# Designing a minibinder against a DUF2284 protein

The target is a DUF2284 domain-containing protein from Katanobacteria.

Target sequence: MPQSLLKEGRLDIKSIAREVFFRGPVEVVCQPRIIRPLCAAAFYKHSKGCPNLGIKAGCPPRASLFTGVFEPEVYVVAVKFDLAEYVAKKRLEHSNWTQRALENPRHWQGHVRSILREACETRCRVYPDYVSVTNAEAMGVNLTDTLRNVGIILEWPPRKAVYQVSLLAKPKKCPQSG

Starting binder: QEIFSVSARTRQDRMQALLQLYYIFERNGVEFTAQELGEFLDEMLEKYEGREFTAEEIVEFFRKFMRR

The predicted pose of the binder on its target:
């Protein structure tokens, strides 16, 4: 039997290559008529709702438009995770698993999100007027094109690497809310 | 020649796939709603996960899907 069945032989996900990007400033690409309906459709079959439902103001179906809440010039924080390396090493532990089982996001997505969150928190401590925005697509932002404008190309098909992305954005001055 | 890969392991993958379908169909003069794209993607994933198709083939599949 492969030693991948041993409890103490589990792959250490921290050993997998990843890269943290901080890019900007960049003006967001806002296309709410295109992006918001696609964002809703992305969750239709497999969703318990938008991941920001009840967590962020206006998430969905009535998320505020990005430029109504935030200044349009943002910074991008992205984590690129080497999923191909992870899967290859995971297969050594689980030689009988299907490719789909090896790629399952429940094995790696929490780790990558934690790296992203820490990176965002670090930057926001330095730039206290900025907040992390994880629901920008629900607010009408075309993240694919916004990232392209800072030289980050989201790969298609997403076989080798996966990205997790946040925007750091400055809320518009709140005197209008009072 | 643009290739569409039938793969969506995550919500982010689904969003990227839907956006790619949007651009393919818009460029080819195909009418659709976001809901129809989502339903079409779900059918493609059920039948053809892991396969790659040209933009022309995907448009043909979508036109057949819409006639049902």
């Amino acid at each position: 039997m492969p030693q991948s069945l041993l409890k103490e032989g589990r792959l250490d996900i921290k050993s997998i290559a990843r890269e943290v990007f901080f890019r900007g400033p960049v003006e967001v690409v806002c296309q709410p008529r295109i992006i918001r309906p696609l964002c809703a459709a992305a969750f239709y079959k497999h969703s318990k709702g938008c991941p920001n439902l009840g967590i962020k103001a206006g998430c969905p179906p009535r998320a505020s438009l990005f430029t109504g809440v935030f200044e349009p010039e943002v910074y991008v924080v992205a984590v690129k995770f080497d999923l191909a390396e992870y899967v290859a090493k995971k297969r050594l532990e689980h030689s009988n698993w299907t490719q789909r089982a090896l790629e399952n996001p429940r094995h790696w997505q929490g780790h990558v999100r934690s790296i992203l969150r820490e990176a965002c928190e670090t930057r926001c401590r330095v730039y206290p007027d900025y907040v992390s925005v994880t629901n920008a697509e629900a607010m009408g932002v075309n993240l694919t094109d916004t990232l392209r404008n800072v030289g980050i190309i989201l790969e298609w098909p997403p076989r080798k690497a996966v990205y997790q992305v946040s925007l750091l954005a400055k809320p518009k001055k709140c005197p209008q809310s009072g | 020649q643009e290739i569409f890969s039938v793969s969506a392991r995550t919500r982010q993958d689904r969003m990227q796939a839907l956006l790619q379908l949007y651009y393919i169909f818009e460029r080819n003069g195909v009418e659709f709603t976001a809901q129809e794209l989502g339903e079409f993607l779900d059918e493609m994933l059920e039948k053809y996960e892991g396969r790659e198709f040209t933009a022309e083939e995907i448009v043909e599949f979508f036109r057949k899907f819409m006639r049902r």

All structures and changes in binding described here are computed by a model, and none has been measured.

## The binder's helices and the loop leading into them

What happens with L18M in the binder's first helix and L37R in its second?

The pair scores far below the starting design. Leu18 rests against the target's Ala41 and Ala42, and Leu37 grazes its Leu38, but the variant cannot be placed reliably on the target. Putting a charge at a greasy position may be costly, though either mutation could be responsible.

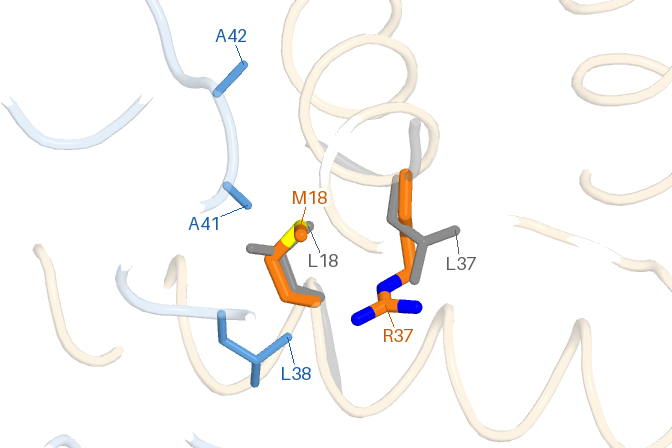
L18M and L37R near the target's Leu38, Ala41 and Ala42, with old side chains in gray, new ones in orange and target residues in blue. Dashes in these pictures mark polar contacts in a single prediction; the discussion ignores those that don't recur across predictions.

How does the binder respond to R9G in the loop and A34L in the second helix?

It is predicted to bind much worse, and its position again becomes uncertain. Glycine cannot keep Arg9's salt bridge to the target's Glu103. Leucine, meanwhile, may be too large for the spot where Ala34 meets the target's Pro37 and Leu38.

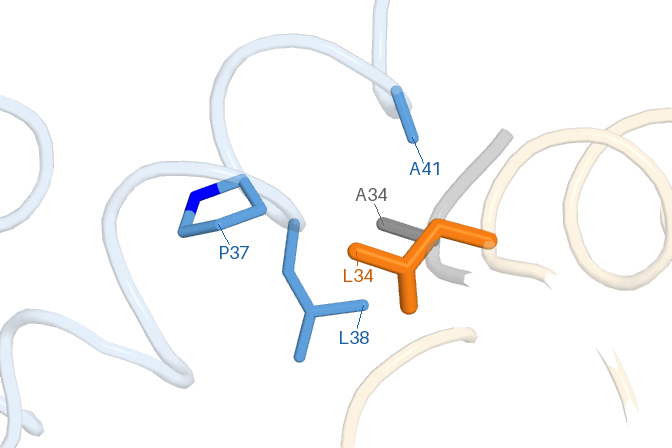
A34L beside the target's Pro37, Leu38 and Ala41.

What does L19Y do in the first helix?

This mutation is computed to be unfavorable. Leu19 touches the target's Leu38, whereas tyrosine reaches Ile35, Asn142 and Thr144 and hydrogen-bonds to Asn142 and Asp145. The new bonds may not repay the cost of taking polar groups out of water and leaving a nonpolar partner.

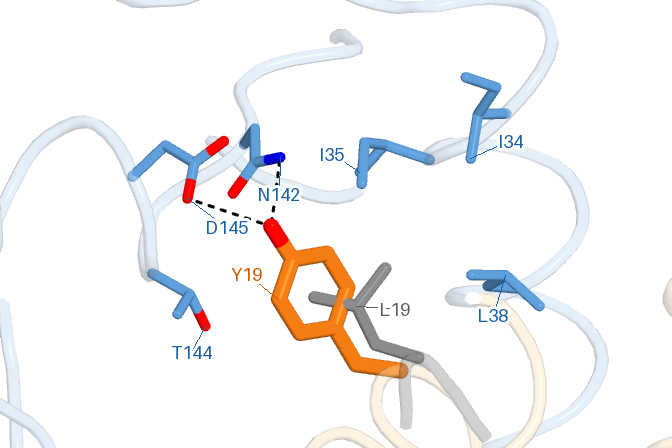
L19Y among the target's Ile34, Ile35, Leu38, Asn142, Thr144 and Asp145.

What comes of T10N, just before the first helix?

It scores above the starting design and becomes the incumbent, the best design so far. Thr10 lies against the target's Pro105 and Trp108. Asparagine keeps Pro105 and trades Trp108 for a hydrogen bond to Gln109. The binder's Gln12 and Tyr23 also gain hydrogen bonds, to the target's Gln164 and Asp145, so the benefit may be spread beyond the mutated site.

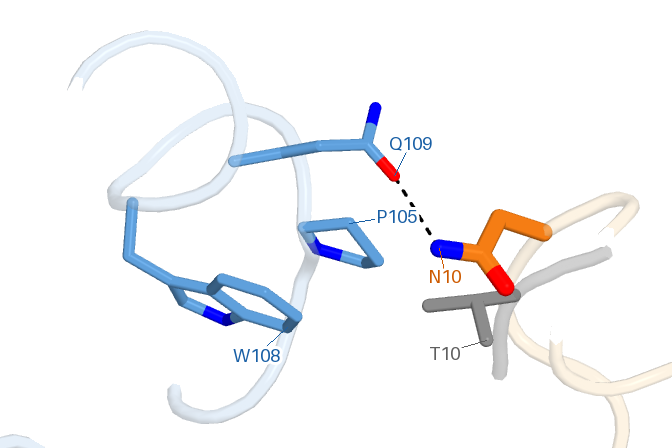
T10N with the target's Pro105, Trp108 and Gln109.

How do N10Y, L19T and E39W fare together?

They score far below the incumbent. Tyr10 gives up Asn10's contacts with the target's Pro105 and Gln109 and finds no lasting replacement. Thr19 only brushes the target's Leu38 and Thr144, the latter being Leu19's partner in the incumbent, and Trp39 adds just a faint touch on His46. The lost contacts plausibly outweigh that addition.

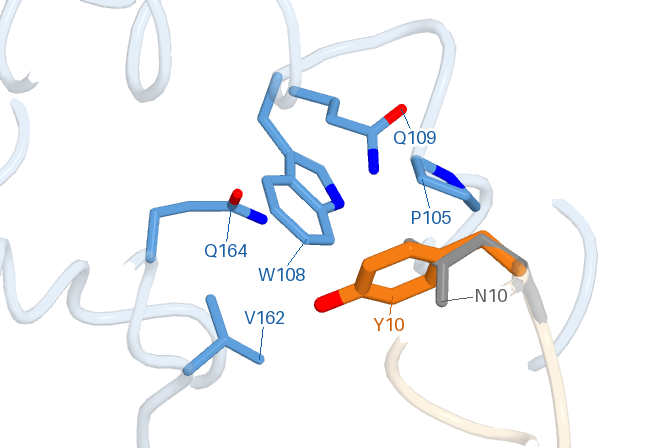
N10Y near the target's Pro105, Trp108, Gln109, Val162 and Gln164.

What is the effect of M15H in the first helix?

The binder is predicted to bind worse. Met15 fits among the target's Ile35, Leu38, Cys39 and Glu137. Histidine loses Ile35, picks up Ala42 and hydrogen-bonds to Glu137. A flexible, nonpolar chain seems to suit this largely hydrophobic site better than a rigid polar ring does.

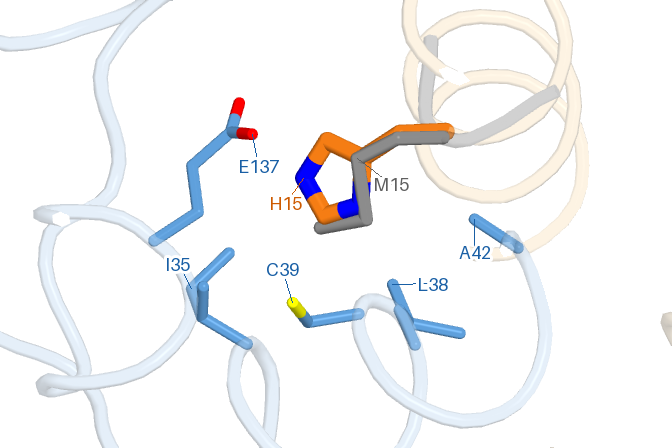
M15H among the target's Ile35, Leu38, Cys39, Ala42 and Glu137.

## Around the target's Trp156 loop

Where do S7W in the binder's loop and G38A in its second helix leave the design?

The combination is computed to be favorable, and both mutations join Asn10 in the incumbent. Ser7 hardly reaches the target's Trp156 and Arg159, but tryptophan spreads across Trp156, Pro157, Pro158 and Arg159. Aromatic rings generally sit well against prolines. The binder's new Ala38 lightly touches the target's Ala41 and may steady its own helix, so the credit cannot be divided.

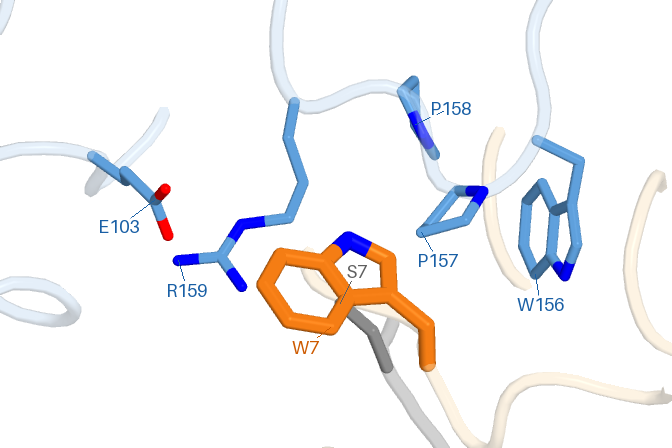
S7W with the target's Glu103, Trp156, Pro157, Pro158 and Arg159.

What follows from E2W in the opening strand, with D13Y and Q16L in the first helix?

This trial scores above the incumbent, and all three mutations are carried forward. Glu2 has no persistent partner, while Trp2 meets the target's Trp156. Asp13 touches only Trp156; tyrosine adds Leu154, Pro158 and Val162 and hydrogen-bonds to the backbone of Tyr163. Leu16 keeps Gln16's contacts with Leu154 and Trp156 and adds Thr144. The binder's Ile3 also forms a backbone hydrogen bond to Trp156. Together, the changes probably help by burying more nonpolar surface.

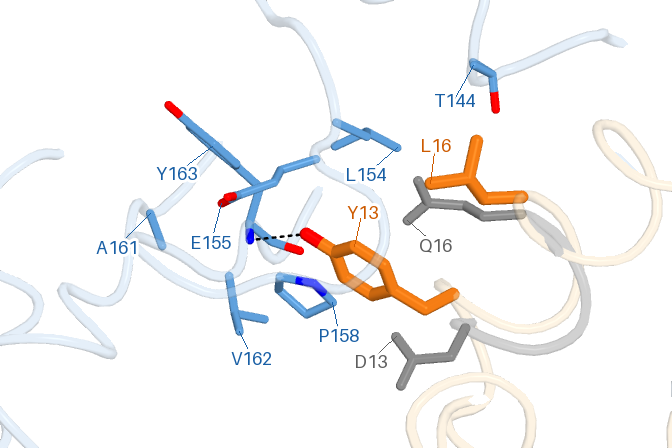
D13Y and Q16L with the target's Thr144, Leu154, Glu155, Pro158, Ala161, Val162 and Tyr163.

What happens when Y22F removes a hydroxyl from the first helix?

The variant is predicted to bind much worse. Phenylalanine touches the target's Ile34 and Leu38 just as tyrosine does, so the local contacts do not explain the drop. Farther away, the binder's strand rearranges, with Trp2 taking over Ile3's backbone bond to the target's Trp156, but the link to the hydroxyl is unclear.

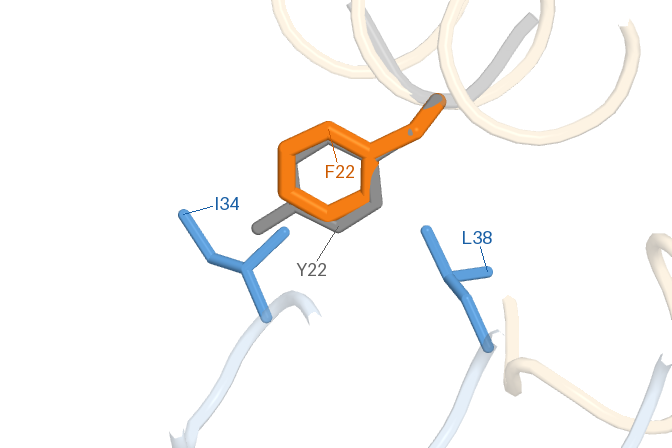
Y22F against the target's Ile34 and Leu38.

How does the design respond to W7Y, Y13D and Q35G?

They are predicted to be very harmful. In the incumbent, Trp7 hydrogen-bonds to the target's Glu103 and touches Pro105, Trp108, Trp156, Pro158 and Val162. Tyrosine keeps the bond and Pro158 but leaves the rest, meeting Arg159 instead. Asp13 merely skims Trp156 and Pro158, and Gly35 loses Gln35's hydrogen bond to the backbone of the target's Lys45. Any of these losses could contribute.

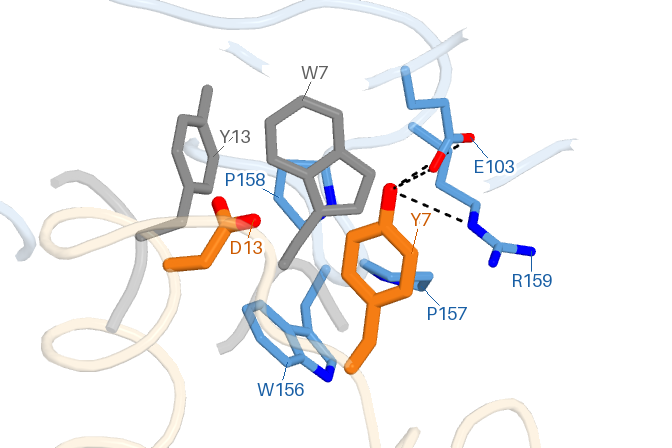
W7Y and Y13D near the target's Glu103, Trp156, Pro157, Pro158 and Arg159, with the old binder overlaid on the new pose.

What do W2M and L16Y do as a pair?

They score below the incumbent. Met2 drops Trp2's contact with the target's Trp156, while Tyr16 touches the same Thr144, Leu154 and Trp156 as leucine. Nearby, the binder's Tyr13 loses Leu154 and its bond to the Tyr163 backbone, which may mean that the larger ring at 16 crowds it.

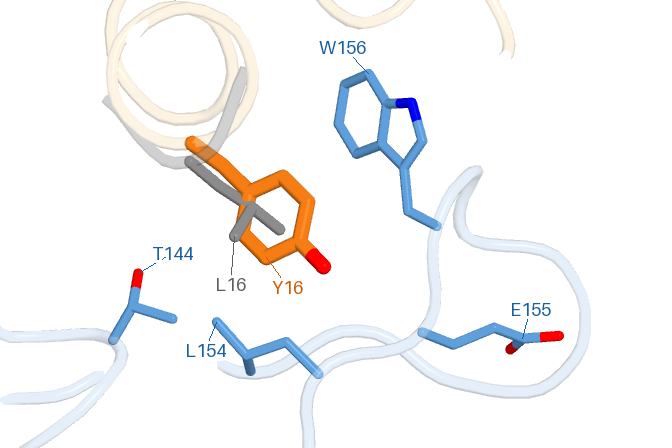
L16Y with the target's Thr144, Leu154, Glu155 and Trp156.

What results from S5N in the loop, with Y13V and Q20I in the first helix?

The set is computed to be unfavorable. Asn5 leaves the target's Trp156 and Pro157 for a slight touch on Glu103. Val13 retains only Trp156, being too short to replace tyrosine and unable to form its side-chain hydrogen bond. Ile20 meets Trp156 as Gln20 does, so the changes at 5 and 13 look the likelier causes.

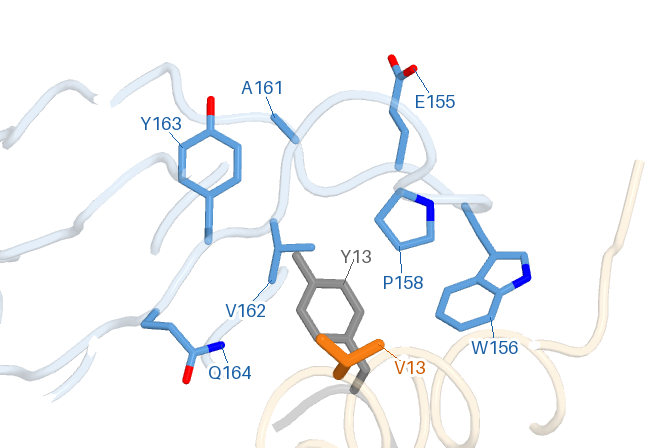
Y13V near the target's Glu155, Trp156, Pro158, Ala161, Val162, Tyr163 and Gln164.

What about Q20K in the first helix and D42N in the second?

This variant scores far below the incumbent. Lys20 still lies against the target's Trp156, but neutral Asn42 loses Asp42's salt bridge to the target's Lys45 and has no other stable partner. Both mutations make the binder more positive, which may be unwelcome on a target rich in lysine and arginine.

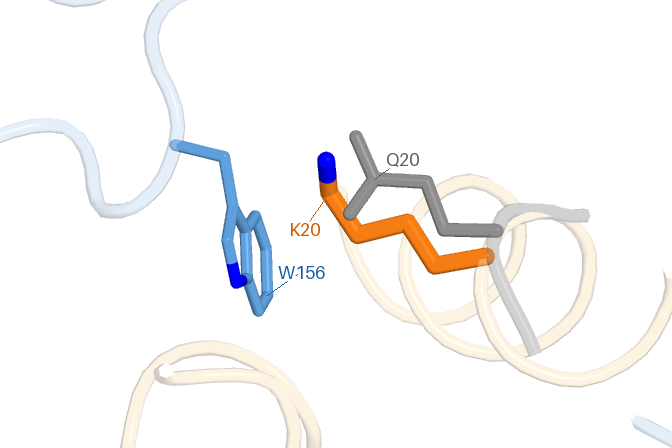
Q20K beside the target's Trp156.

How do Y13F, A17F and A34V work out?

The binder is predicted to bind much worse, and it shifts on the target. Phe13 lacks the hydroxyl that can bond to the backbone of the target's Tyr163. It keeps Val162 but leaves Leu154, Trp156 and Pro158 for Pro105 and Trp108. Phe17 still meets the target's Trp156, and Val34 its Pro37 and Leu38, though their extra bulk may push the binder out of place.

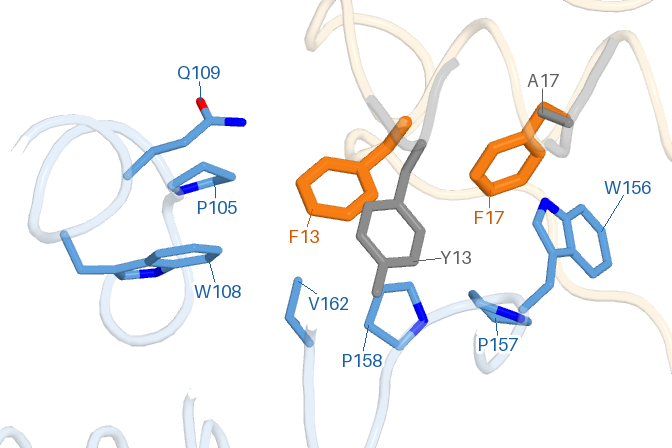
Y13F and A17F with the target's Pro105, Trp108, Gln109, Trp156, Pro157, Pro158 and Val162.

What happens when L16Y is paired with V6M in the loop?

The pair is predicted to be harmful. Met6 keeps Val6's contact with the target's Arg100 and adds Glu103. Tyr16 holds Thr144 and Trp156 but loses Leu154, and the binder's Trp2 and Ile3 rearrange along the target's loop. Both trials with Tyr16 score below the incumbent, which suggests that leucine fits better, although neither tests it alone.

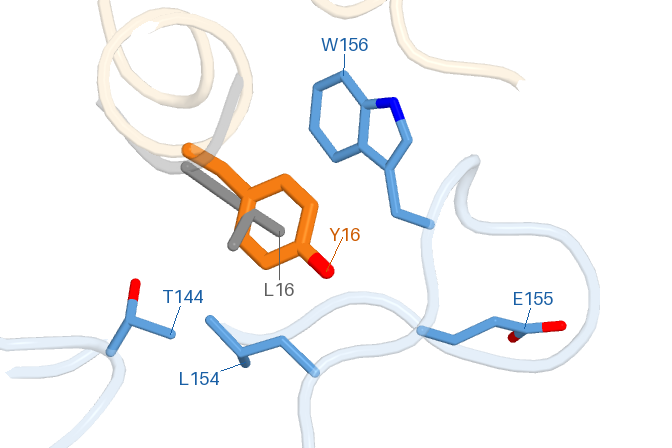
L16Y near the target's Thr144, Leu154, Glu155 and Trp156.

## The binder's helices opposite target residues 37 to 46

What does A34G do on its own in the second helix?

It is computed to be strongly unfavorable. Alanine's methyl group nestles against the target's Pro37 and Leu38, whereas glycine makes only glancing contact with Leu38 and Ala41. Glycine also tends to loosen helices. Since the variants containing leucine or valine here score poorly too, the site may call for a side chain as small as alanine's, but no smaller.

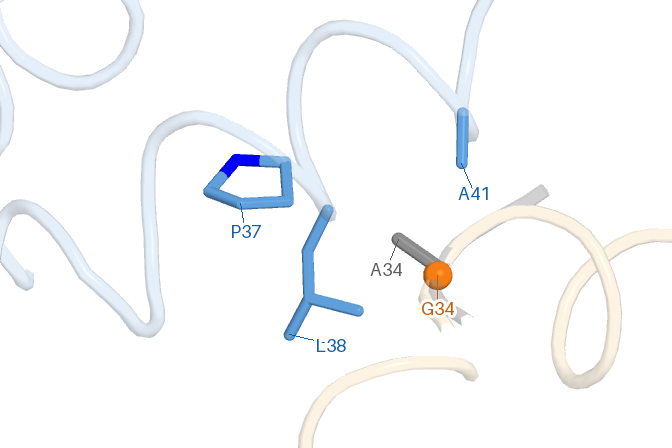
A34G beside the target's Pro37, Leu38 and Ala41.

What is the effect of E39M, farther along that helix?

It is predicted to be harmless, scoring about level with the incumbent, which stays in place. Glu39 only grazes the target's Lys45, and methionine makes no lasting contact. The position appears to lie at the fringe of the interface, where this charge matters little.

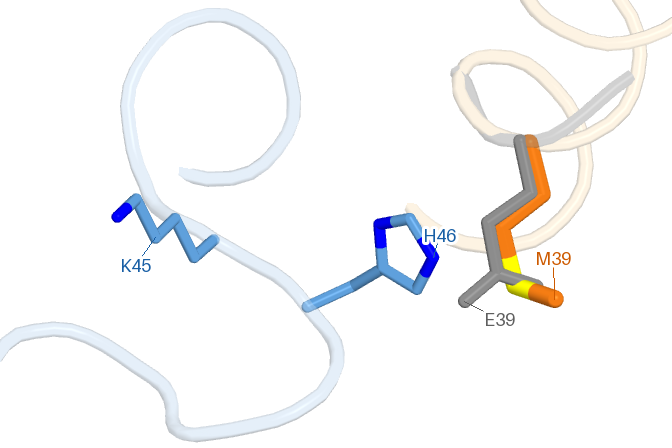
E39M near the target's Lys45 and His46.

How does the binder fare with W2V in the strand and R14M in the first helix?

It scores far below the incumbent, and the model cannot settle on where it sits. Valine removes the ring that meets the target's Trp156. Methionine cannot replace Arg14's hydrogen bond to the backbone of the target's Ala42. The pair may therefore weaken two separate anchors at once.

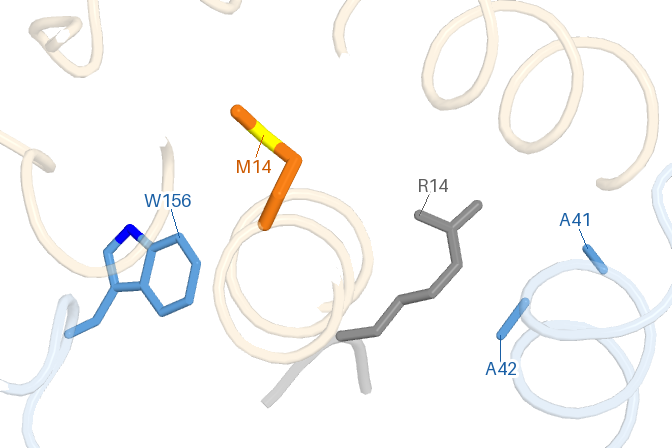
R14M near the target's Ala41, Ala42 and Trp156, with the variant overlaid on the earlier design's pose.

## The whole interface

The best design carries E2W, S7W, T10N, D13Y, Q16L and G38A. It is predicted to bind much better than the starting design, and its interface is modelled with confidence.

Final binder: QWIFSVWARNRQYRMLALLQLYYIFERNGVEFTAQELAEFLDEMLEKYEGREFTAEEIVEFFRKFMRR

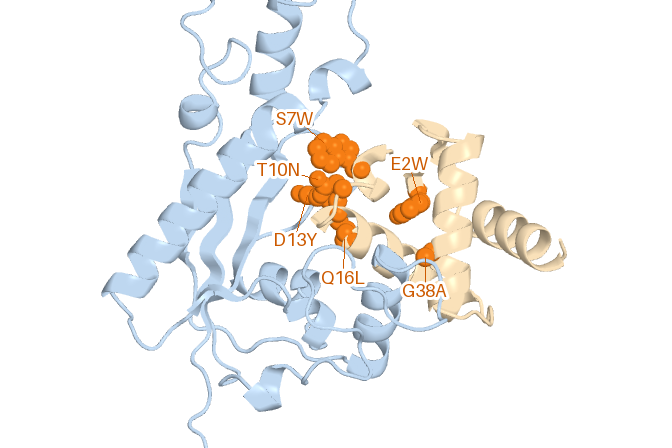
The final complex, with the target in pale blue, the binder in pale orange and side chains that differ from the start as orange spheres.

The predictions favor generous nonpolar coverage of the target's Trp156 and its neighbors Leu154, Pro158 and Val162. The binder supplies this with tryptophans at 2 and 7, leucine at 16 and tyrosine at 13, which also bonds to the target's backbone. These residues arrive in groups, so their individual shares are uncertain. In the binder's loop, asparagine at 10 is preferred to threonine.

Along the target's helical patch from Ile34 to Ala42, the predictions favor methionine at binder position 15, leucine at 19, tyrosine at 22 and alanine at 34. Arg14's bond to the target's Ala42 backbone and Asp42's salt bridge to its Lys45 also appear worth keeping, though neither is tested alone. Position 39 tolerates methionine.

The changes to avoid, on these predictions, are shrinking the aromatic residues at 2, 7 and 13, removing the hydroxyl at 22, using glycine at 34, and probably adding bulk at 16 or 34. Polar rings at 15 and 19 are also disfavored, even when they bring new hydrogen bonds.